How a nanobody sits on an Acetobacter YraN family protein, and what changing its side chains does

The target is a YraN family protein from Acetobacter, possibly only one domain of it, and the binder is a nanobody of 117 residues. All the structures here are computed models, and every shift in binding is a prediction, not a measurement. Residues are numbered sequentially along each chain as shown, not by an antibody scheme.

Target: MQRTSHLASRSERGRIAWQSGVNAESVAEQALLSHGWTILLRRARTPAGEIDLVALKDGRLSFIEVKKRQTHTLAVQSISERQRIRIMNGAELLLASHPQWDYDSVAFDVIVVDASNTARRIRDVFWQS

Starting nanobody: EVQLVESGGGLVQTGGSLRLSCTASGSLSKFNFMGWYRQVPGTQYELVAGIVSYDFEIYEDSVKGRFTISRDNAKNTLYLQMNSLKPEDTGMYYCAGRKRFRRDRSWGQGTQVTVSS

Computed backbone of the complex, before any changes:
């Protein structure tokens, strides 16, 4: 009786925590998959830092930073020079260690996940001042 | 088109050392990435050691602590110091360079390293 009650209560809290704990990276990954992207790497560690996602679609190899924000405008404003340099150097290291990747172009994108867990991709963010 | 030429390969006994050199026909400063790859016949190239932006070095796990990469832009040369060589280090070693975010690598012709028992 006590075990059954604890299991149900513990299981219900686990489900609630899981649902409320869905992170922005999981939402971004699901959005990419649903739009035909292939995920090559997740949370890729490099000597220059971590890259949130690496994905490929139609020859476009994208190095992706995931942000959770109210709007996509704040995500663009939140990319610091240090973060930009980290991502760019990390991408070069990943390209070096994966010579087998077959792609036509390299891109740097941000995926913004808003308060409703809706993902939006912002293309080519590093070519903005 | 920058051409890369490797030298310094050869036959060496287990435990020995070699220093590979890679000299560019143009300025090495154009390459944000430079590195050494090796190929076991019938397989894809694997990164042995690389350097990005002069600051970030990366090594294959099996060579960490034994190999050291360095670049000297004044001499247009990339080096690989190979110490404590093992028979498993035998292979064709290629120098490669890539300009920042360019897709294509410039490759050398390779230099053979053979480590005998």

In the starting model, the nanobody sits on a target helix running from M88 to S97, with a strand (V106, F108) and two loops (P47 and A48; P99 to D104) around it. The helix offers greasy side chains such as L93, L95 and A96, plus one acid, E92. From the binder, F101 in CDR3 packs on M88, E92 and F108 and makes a backbone hydrogen bond to E92. F33 in CDR1 and framework L47 pack on A96, and framework Y37 hydrogen-bonds to the A96 backbone. In CDR2, V52, F56 and I58 all reach L93, while S53 hydrogen-bonds to N89. The rest of CDR3 is rich in arginine: R98 pairs with E92, R103 with D104, and R105 hydrogen-bonds to the L95 backbone.

The first variant carried one substitution, R98N, in CDR3 beside the target's E92. It was predicted to bind better and became the working design. R98 had made a salt bridge with E92 and a hydrogen bond to its backbone; N98 made a single hydrogen bond to E92, and the binder's N32 gained one to the same residue. Perhaps the smaller, neutral asparagine left room for both polar groups at E92, though the loss of a salt bridge makes this result hard to read from contacts alone.

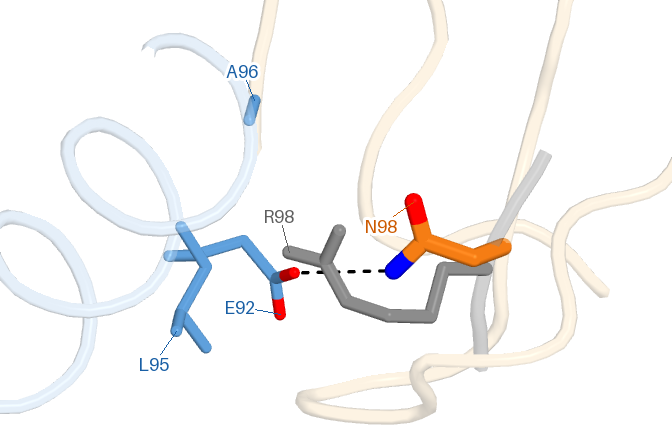
R98N in close-up, with the old side chain in gray, the new one in orange and target residues E92, L95 and A96 in blue. Throughout, dashed lines are the polar contacts of just the one model drawn; the description keeps to bonds found in a majority of the models.

Next came R103Y with R105L, both in CDR3. Predicted binding was far weaker, so the working design stayed as it was. R103 had by then settled against D102 and Y103, with a salt bridge to D102 and a hydrogen bond to the Y103 backbone. Y103 of the binder packed on the target's L95, Y103 and V106 instead, and L105 lost the hydrogen bond to the L95 backbone. N32 and N98 also let go of E92. A likely reason is the loss of both positive charges near an acidic loop, but the pair can't be split.

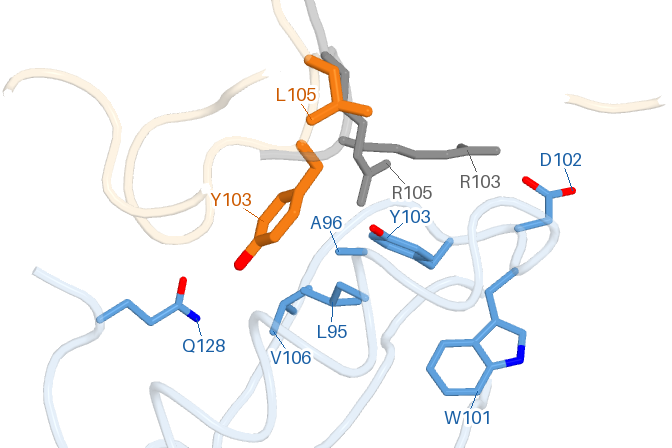
R103Y and R105L in close-up, with target residues including L95, D102, Y103 and V106.

F33K in CDR1 was then combined with R103V in CDR3. The variant ranked about level with the working design in the predictions and was not carried forward. K33 still packed on E92 and A96, added L95, and formed a salt bridge with E92. V103 gave up the charged contact with D102 and packed on the target's Y103 and D104, while N98 lost its hydrogen bond to E92. Gains and losses may simply have cancelled, with a charge pair won at one end and another lost at the other.

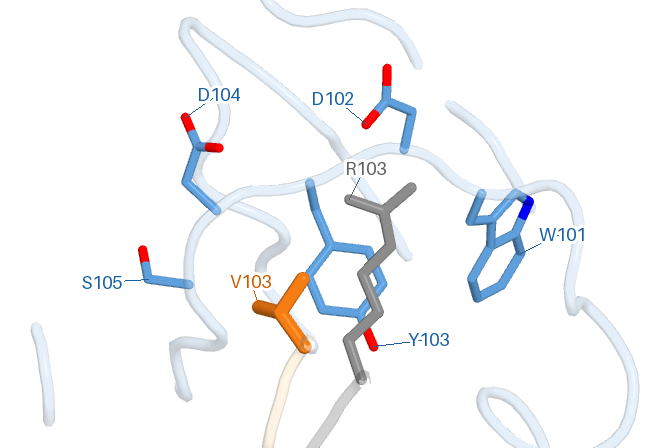
R103V in close-up, with target residues W101, D102, Y103, D104 and S105.

Three substitutions followed together: S53R and F56H in CDR2, and R105V in CDR3. Overall they were predicted to be harmless, with no clear change, and the working design was kept. R53 lost the hydrogen bond to N89 and found no steady partner. H56 packed on P47, A48 and N89 just as F56 had. V105 could not keep the side-chain hydrogen bond to the L95 backbone, and R103 lost its hold on D102 and Y103. The only gain was R102 packing on L95, so the contacts don't explain why the variant held level.

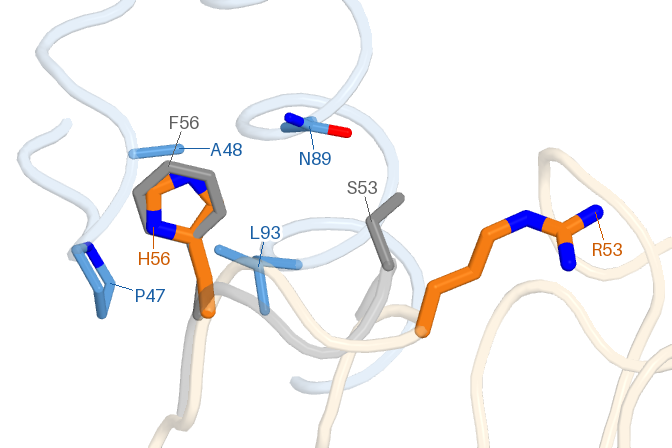
S53R and F56H in close-up, with target residues P47, A48, N89 and L93.

The next variant changed two CDR2 positions, F56I and I58K. The modelled interaction got stronger, and both substitutions entered the working design. I56 packed on the same P47, A48 and N89 as the phenylalanine, and K58 stayed against P47 and L93 as the isoleucine had. Elsewhere, F33 picked up L93. Lysine has a long greasy chain ending in a charge, so it can plausibly cover such residues while keeping its tip in water. Which of the two substitutions helped is unknown.

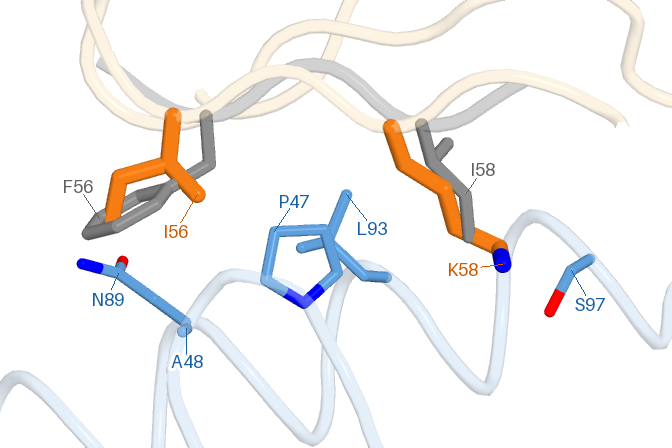
F56I and I58K in close-up, with target residues P47, A48, N89, L93 and S97.

F33A, I56P and N98M were tried together, one in each CDR. This variant was predicted to bind far worse and was dropped. The three replaced residues had covered E92, L93 and A96 (F33), P47, A48 and N89 (I56), and E92 through a hydrogen bond (N98). The model gave no trustworthy placement for the new side chains, so there are no new contacts to compare. Alanine is much smaller than phenylalanine, and methionine can't replace asparagine's side-chain hydrogen bond, so lost contact is a reasonable guess, with no way to share out the blame.

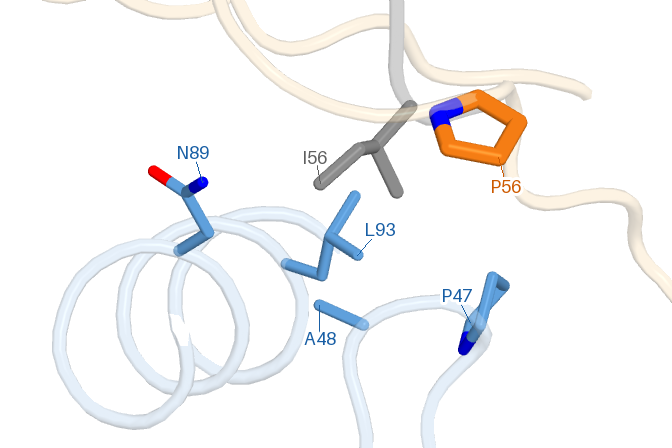
I56P in close-up, with target residues P47, A48, N89 and L93.

S53I in CDR2 was paired with F101M in CDR3. The pair was predicted to be strongly harmful, and the working design stood. F101 had packed on M88, A91, E92, L95, V106 and F108; M101 kept its backbone hydrogen bond to E92 but lost L95 and V106. I53 gave up the hydrogen bond to N89 for only a light touch on I85 and N89. N32, F33 and V52 all lost contacts with E92 too. The likeliest reading is that methionine, with no aromatic ring, filled the greasy site less well, though S53I may share the cost.

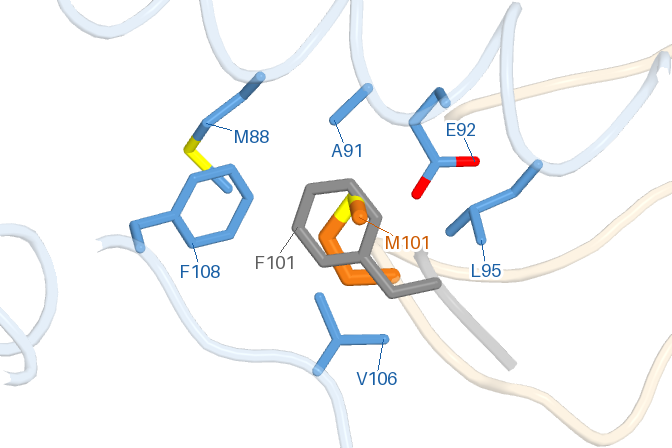
F101M in close-up, with target residues M88, A91, E92, L95, V106 and F108.

F33L, F101Y and R103K made up the next variant. It ranked far worse in the predictions and was not kept. L33 held on to A96 but lost E92 and L93. Y101 kept M88, E92, V106 and F108 while losing A91 and L95, and N98 dropped its hydrogen bond to E92. K103 repeated every contact of the arginine. That points suspicion at positions 33 and 101, where a ring was lost and a polar hydroxyl was added among mostly greasy neighbors, but this variant alone doesn't separate them.

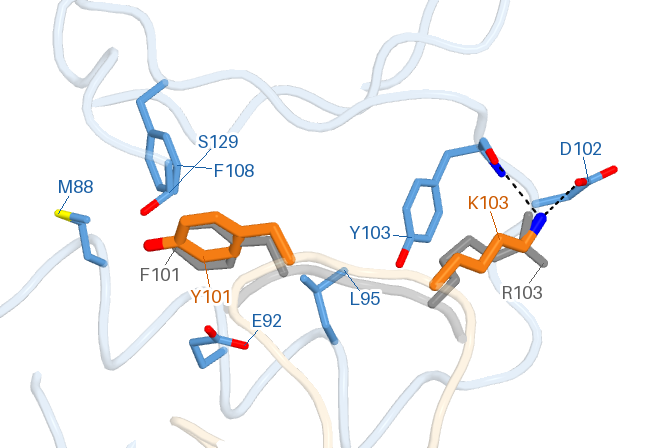
F101Y and R103K in close-up, with target residues including M88, E92, L95, D102, Y103 and F108.

R103K was then tested by itself. Predicted binding was essentially unchanged, and the working design kept its arginine. K103 still hydrogen-bonded to the backbone of the target's Y103 and packed on that residue, but the salt bridge with D102 was no longer seen. Since lysine carries the same positive charge, it may keep much of the general attraction to this acidic loop.

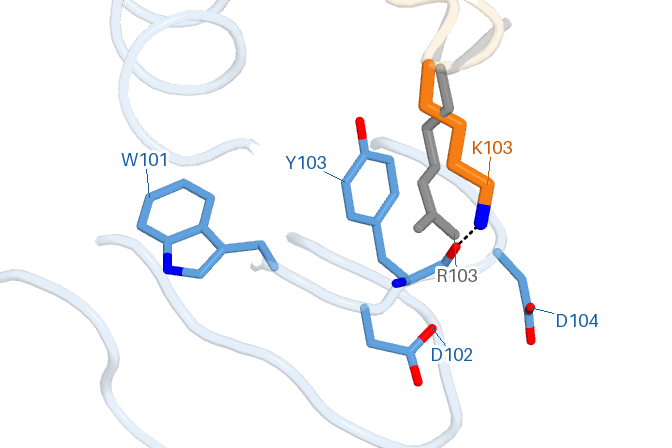
R103K in close-up, with target residues W101, D102, Y103 and D104.

F33Y, F101L and R105Y were introduced together. The variant was predicted to bind worse, so it was set aside. Y33 packed on E92, L93 and A96 exactly as F33 had. L101 kept its backbone hydrogen bond to E92 but lost L95 and V106, and Y105, like the arginine before it, made only slight contact with the helix. N32 lost E92, and R103 lost its salt bridge with D102. The clearest local loss is at 101, where leucine lacks phenylalanine's ring, but the other two substitutions can't be cleared.

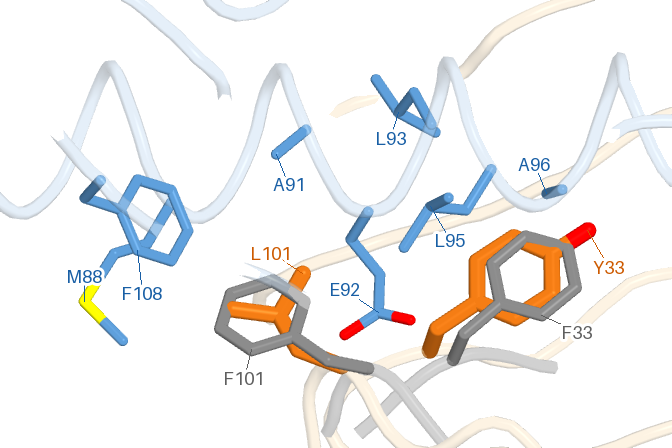
F33Y and F101L in close-up, with target residues M88, A91, E92, L93, L95, A96 and F108.

F33Y returned alongside N98D. Again the modelled interaction got weaker, and the working design was unchanged. Y33 packed on E92 and A96 but not L93. D98 replaced a hydrogen bond to E92 with a negative charge close to that same acid. Repulsion between like charges is the simplest explanation, although the tyrosine may have added to the loss.

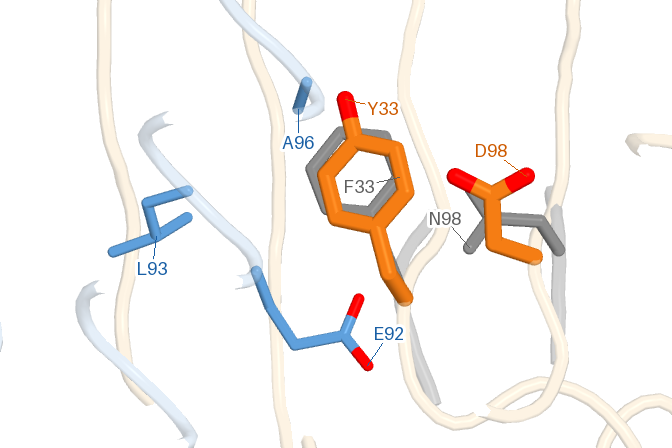
F33Y and N98D in close-up, with target residues E92, L93 and A96.

V52P in CDR2 and R103I in CDR3 came next. Predicted binding was far weaker, and neither was kept. V52 had packed on N89, E92 and L93, and R103 had held D102 and the Y103 backbone. The model did not place the variant with any confidence, so its contacts can't be read. Proline restricts the backbone and isoleucine has no charge for D102; either could plausibly contribute.

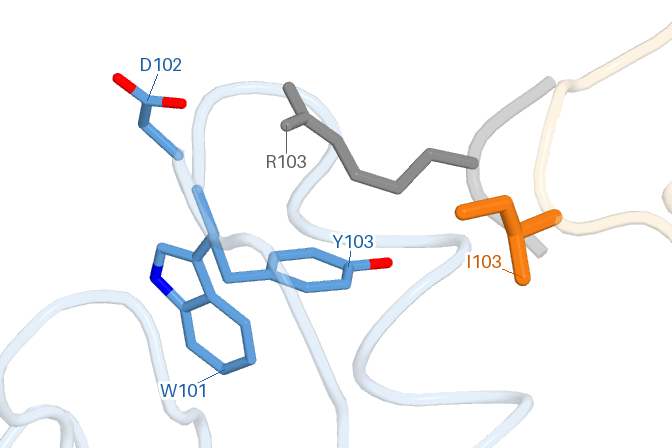
R103I laid onto the earlier design's pose, with target residues W101, D102 and Y103.

V52M and Y54N in CDR2 were combined with R100K in CDR3. This variant was predicted to bind better and became the working design. M52 packed on the same N89, E92 and L93 as the valine. N54 formed a hydrogen bond to N89 where the tyrosine had no steady contact, while S53 gave up its own bond to that residue. K100 touched M88 and E92 only lightly, I56 lost P47 and A48, and R103 gained a backbone hydrogen bond to the target's Y103. Asparagine's polar side chain suits a polar partner like N89, but the three substitutions share the credit.

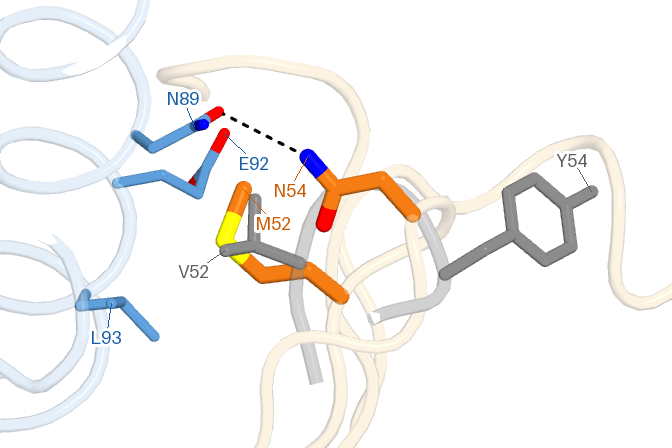
V52M and Y54N in close-up, with target residues N89, E92 and L93.

R103K was repeated on this newer background. It was once more predicted to be harmless, neither better nor worse, and the arginine stayed. K103 kept the salt bridge with D102, both hydrogen bonds involving the target's Y103, and the packing on that residue; only the packing on D102 went. The shared positive charge probably accounts for the match.

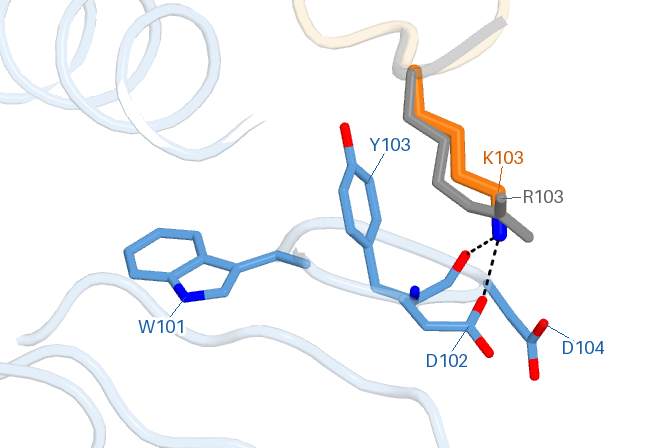
R103K on the newer background in close-up, with target residues W101, D102, Y103 and D104.

I56F and K58Y in CDR2 were joined by R105M in CDR3. The variant ranked far worse in the predictions and was dropped. F56 packed on P47, A48 and L93 in place of N89, and Y58 kept P47 and L93, so CDR2 lost little contact. M105, however, lost the hydrogen bond to the L95 backbone, N32 lost E92, F33 lost L93 and Y37 lost P99. The bulkier rings may have disturbed the fit elsewhere, but that is only a guess with three substitutions in play.

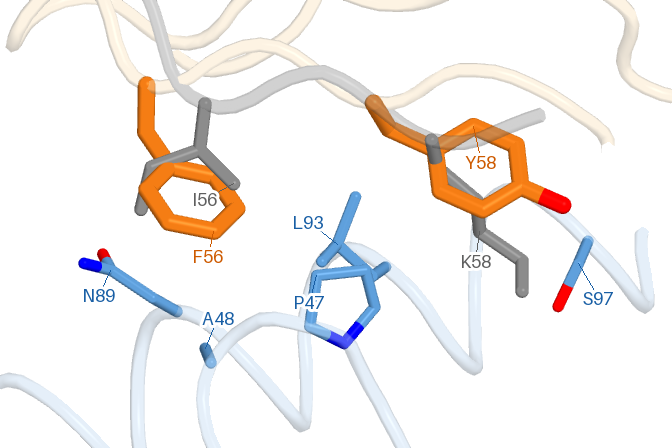
I56F and K58Y in close-up, with target residues P47, A48, N89, L93 and S97.

F101V was made alone, in the middle of CDR3. It was predicted to be badly harmful, and the working design was retained. V101 kept its backbone hydrogen bond to E92 and its packing on E92, L95 and F108, but lost M88, V106 and the backbone hydrogen bond to the target's Y103. N54 also lost N89. Valine is much smaller than phenylalanine, so it probably leaves part of this greasy site unfilled.

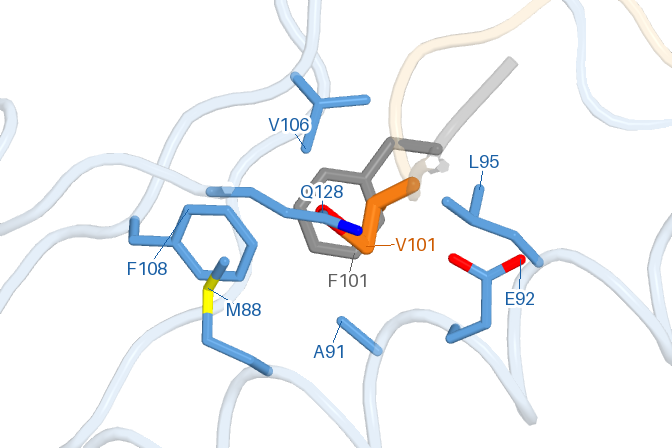
F101V in close-up, with target residues including M88, E92, L95, V106 and F108.

The overall best is therefore the variant with V52M, Y54N and R100K, built on R98N, F56I and I58K. It is predicted to bind far better than the starting design.

Final nanobody: EVQLVESGGGLVQTGGSLRLSCTASGSLSKFNFMGWYRQVPGTQYELVAGIMSNDIEKYEDSVKGRFTISRDNAKNTLYLQMNSLKPEDTGMYYCAGNKKFRRDRSWGQGTQVTVSS

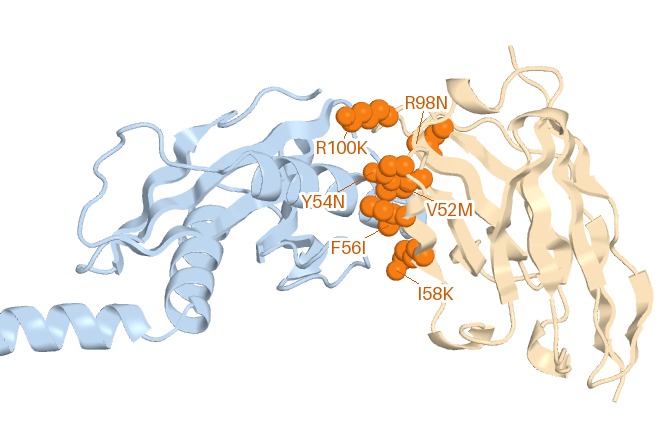
The whole final complex, with the target in pale blue, the binder in pale orange and the side chains that differ from the start as orange spheres.

What does this target seem to want from a binder? Above all, the predictions favor a phenylalanine at 101, set among M88, L95, V106 and F108. Valine there was strongly unfavorable on its own, and methionine, leucine and tyrosine appeared only in variants that ranked worse. Phenylalanine at 33, over E92, L93 and A96, also looks worth keeping: alanine, leucine and tyrosine all came in losing combinations, though lysine came in one that held level.

Near E92, a small, neutral, polar side chain at 98 is favored. Asparagine beat arginine in a direct comparison, while aspartate, which brings a like charge, and methionine both sat in weaker combinations. Facing the loop at D102 and Y103, position 103 suits a positive charge, and lysine matched arginine both times it was tested alone. The charge may not be essential, since valine was tolerated alongside F33K, but tyrosine and isoleucine came in variants that fared far worse. Arginine at 105 can hydrogen-bond to the L95 backbone, yet the evidence is mixed: leucine, tyrosine and methionine came in losing variants, while valine came in one that held level.

In CDR2, the predictions favor isoleucine at 56 with lysine at 58 by P47 and L93, and methionine at 52 with asparagine at 54 by N89. Those gains came in groups, the second also including R100K, so no single residue can claim them. Proline at 52 or 56 is best avoided, as both variants carrying it lost a confident fit, though other substitutions were present each time. The general lesson is to fill the greasy site with an aromatic ring, meet E92 with neutral polar groups, and keep positive charge by the acidic loop.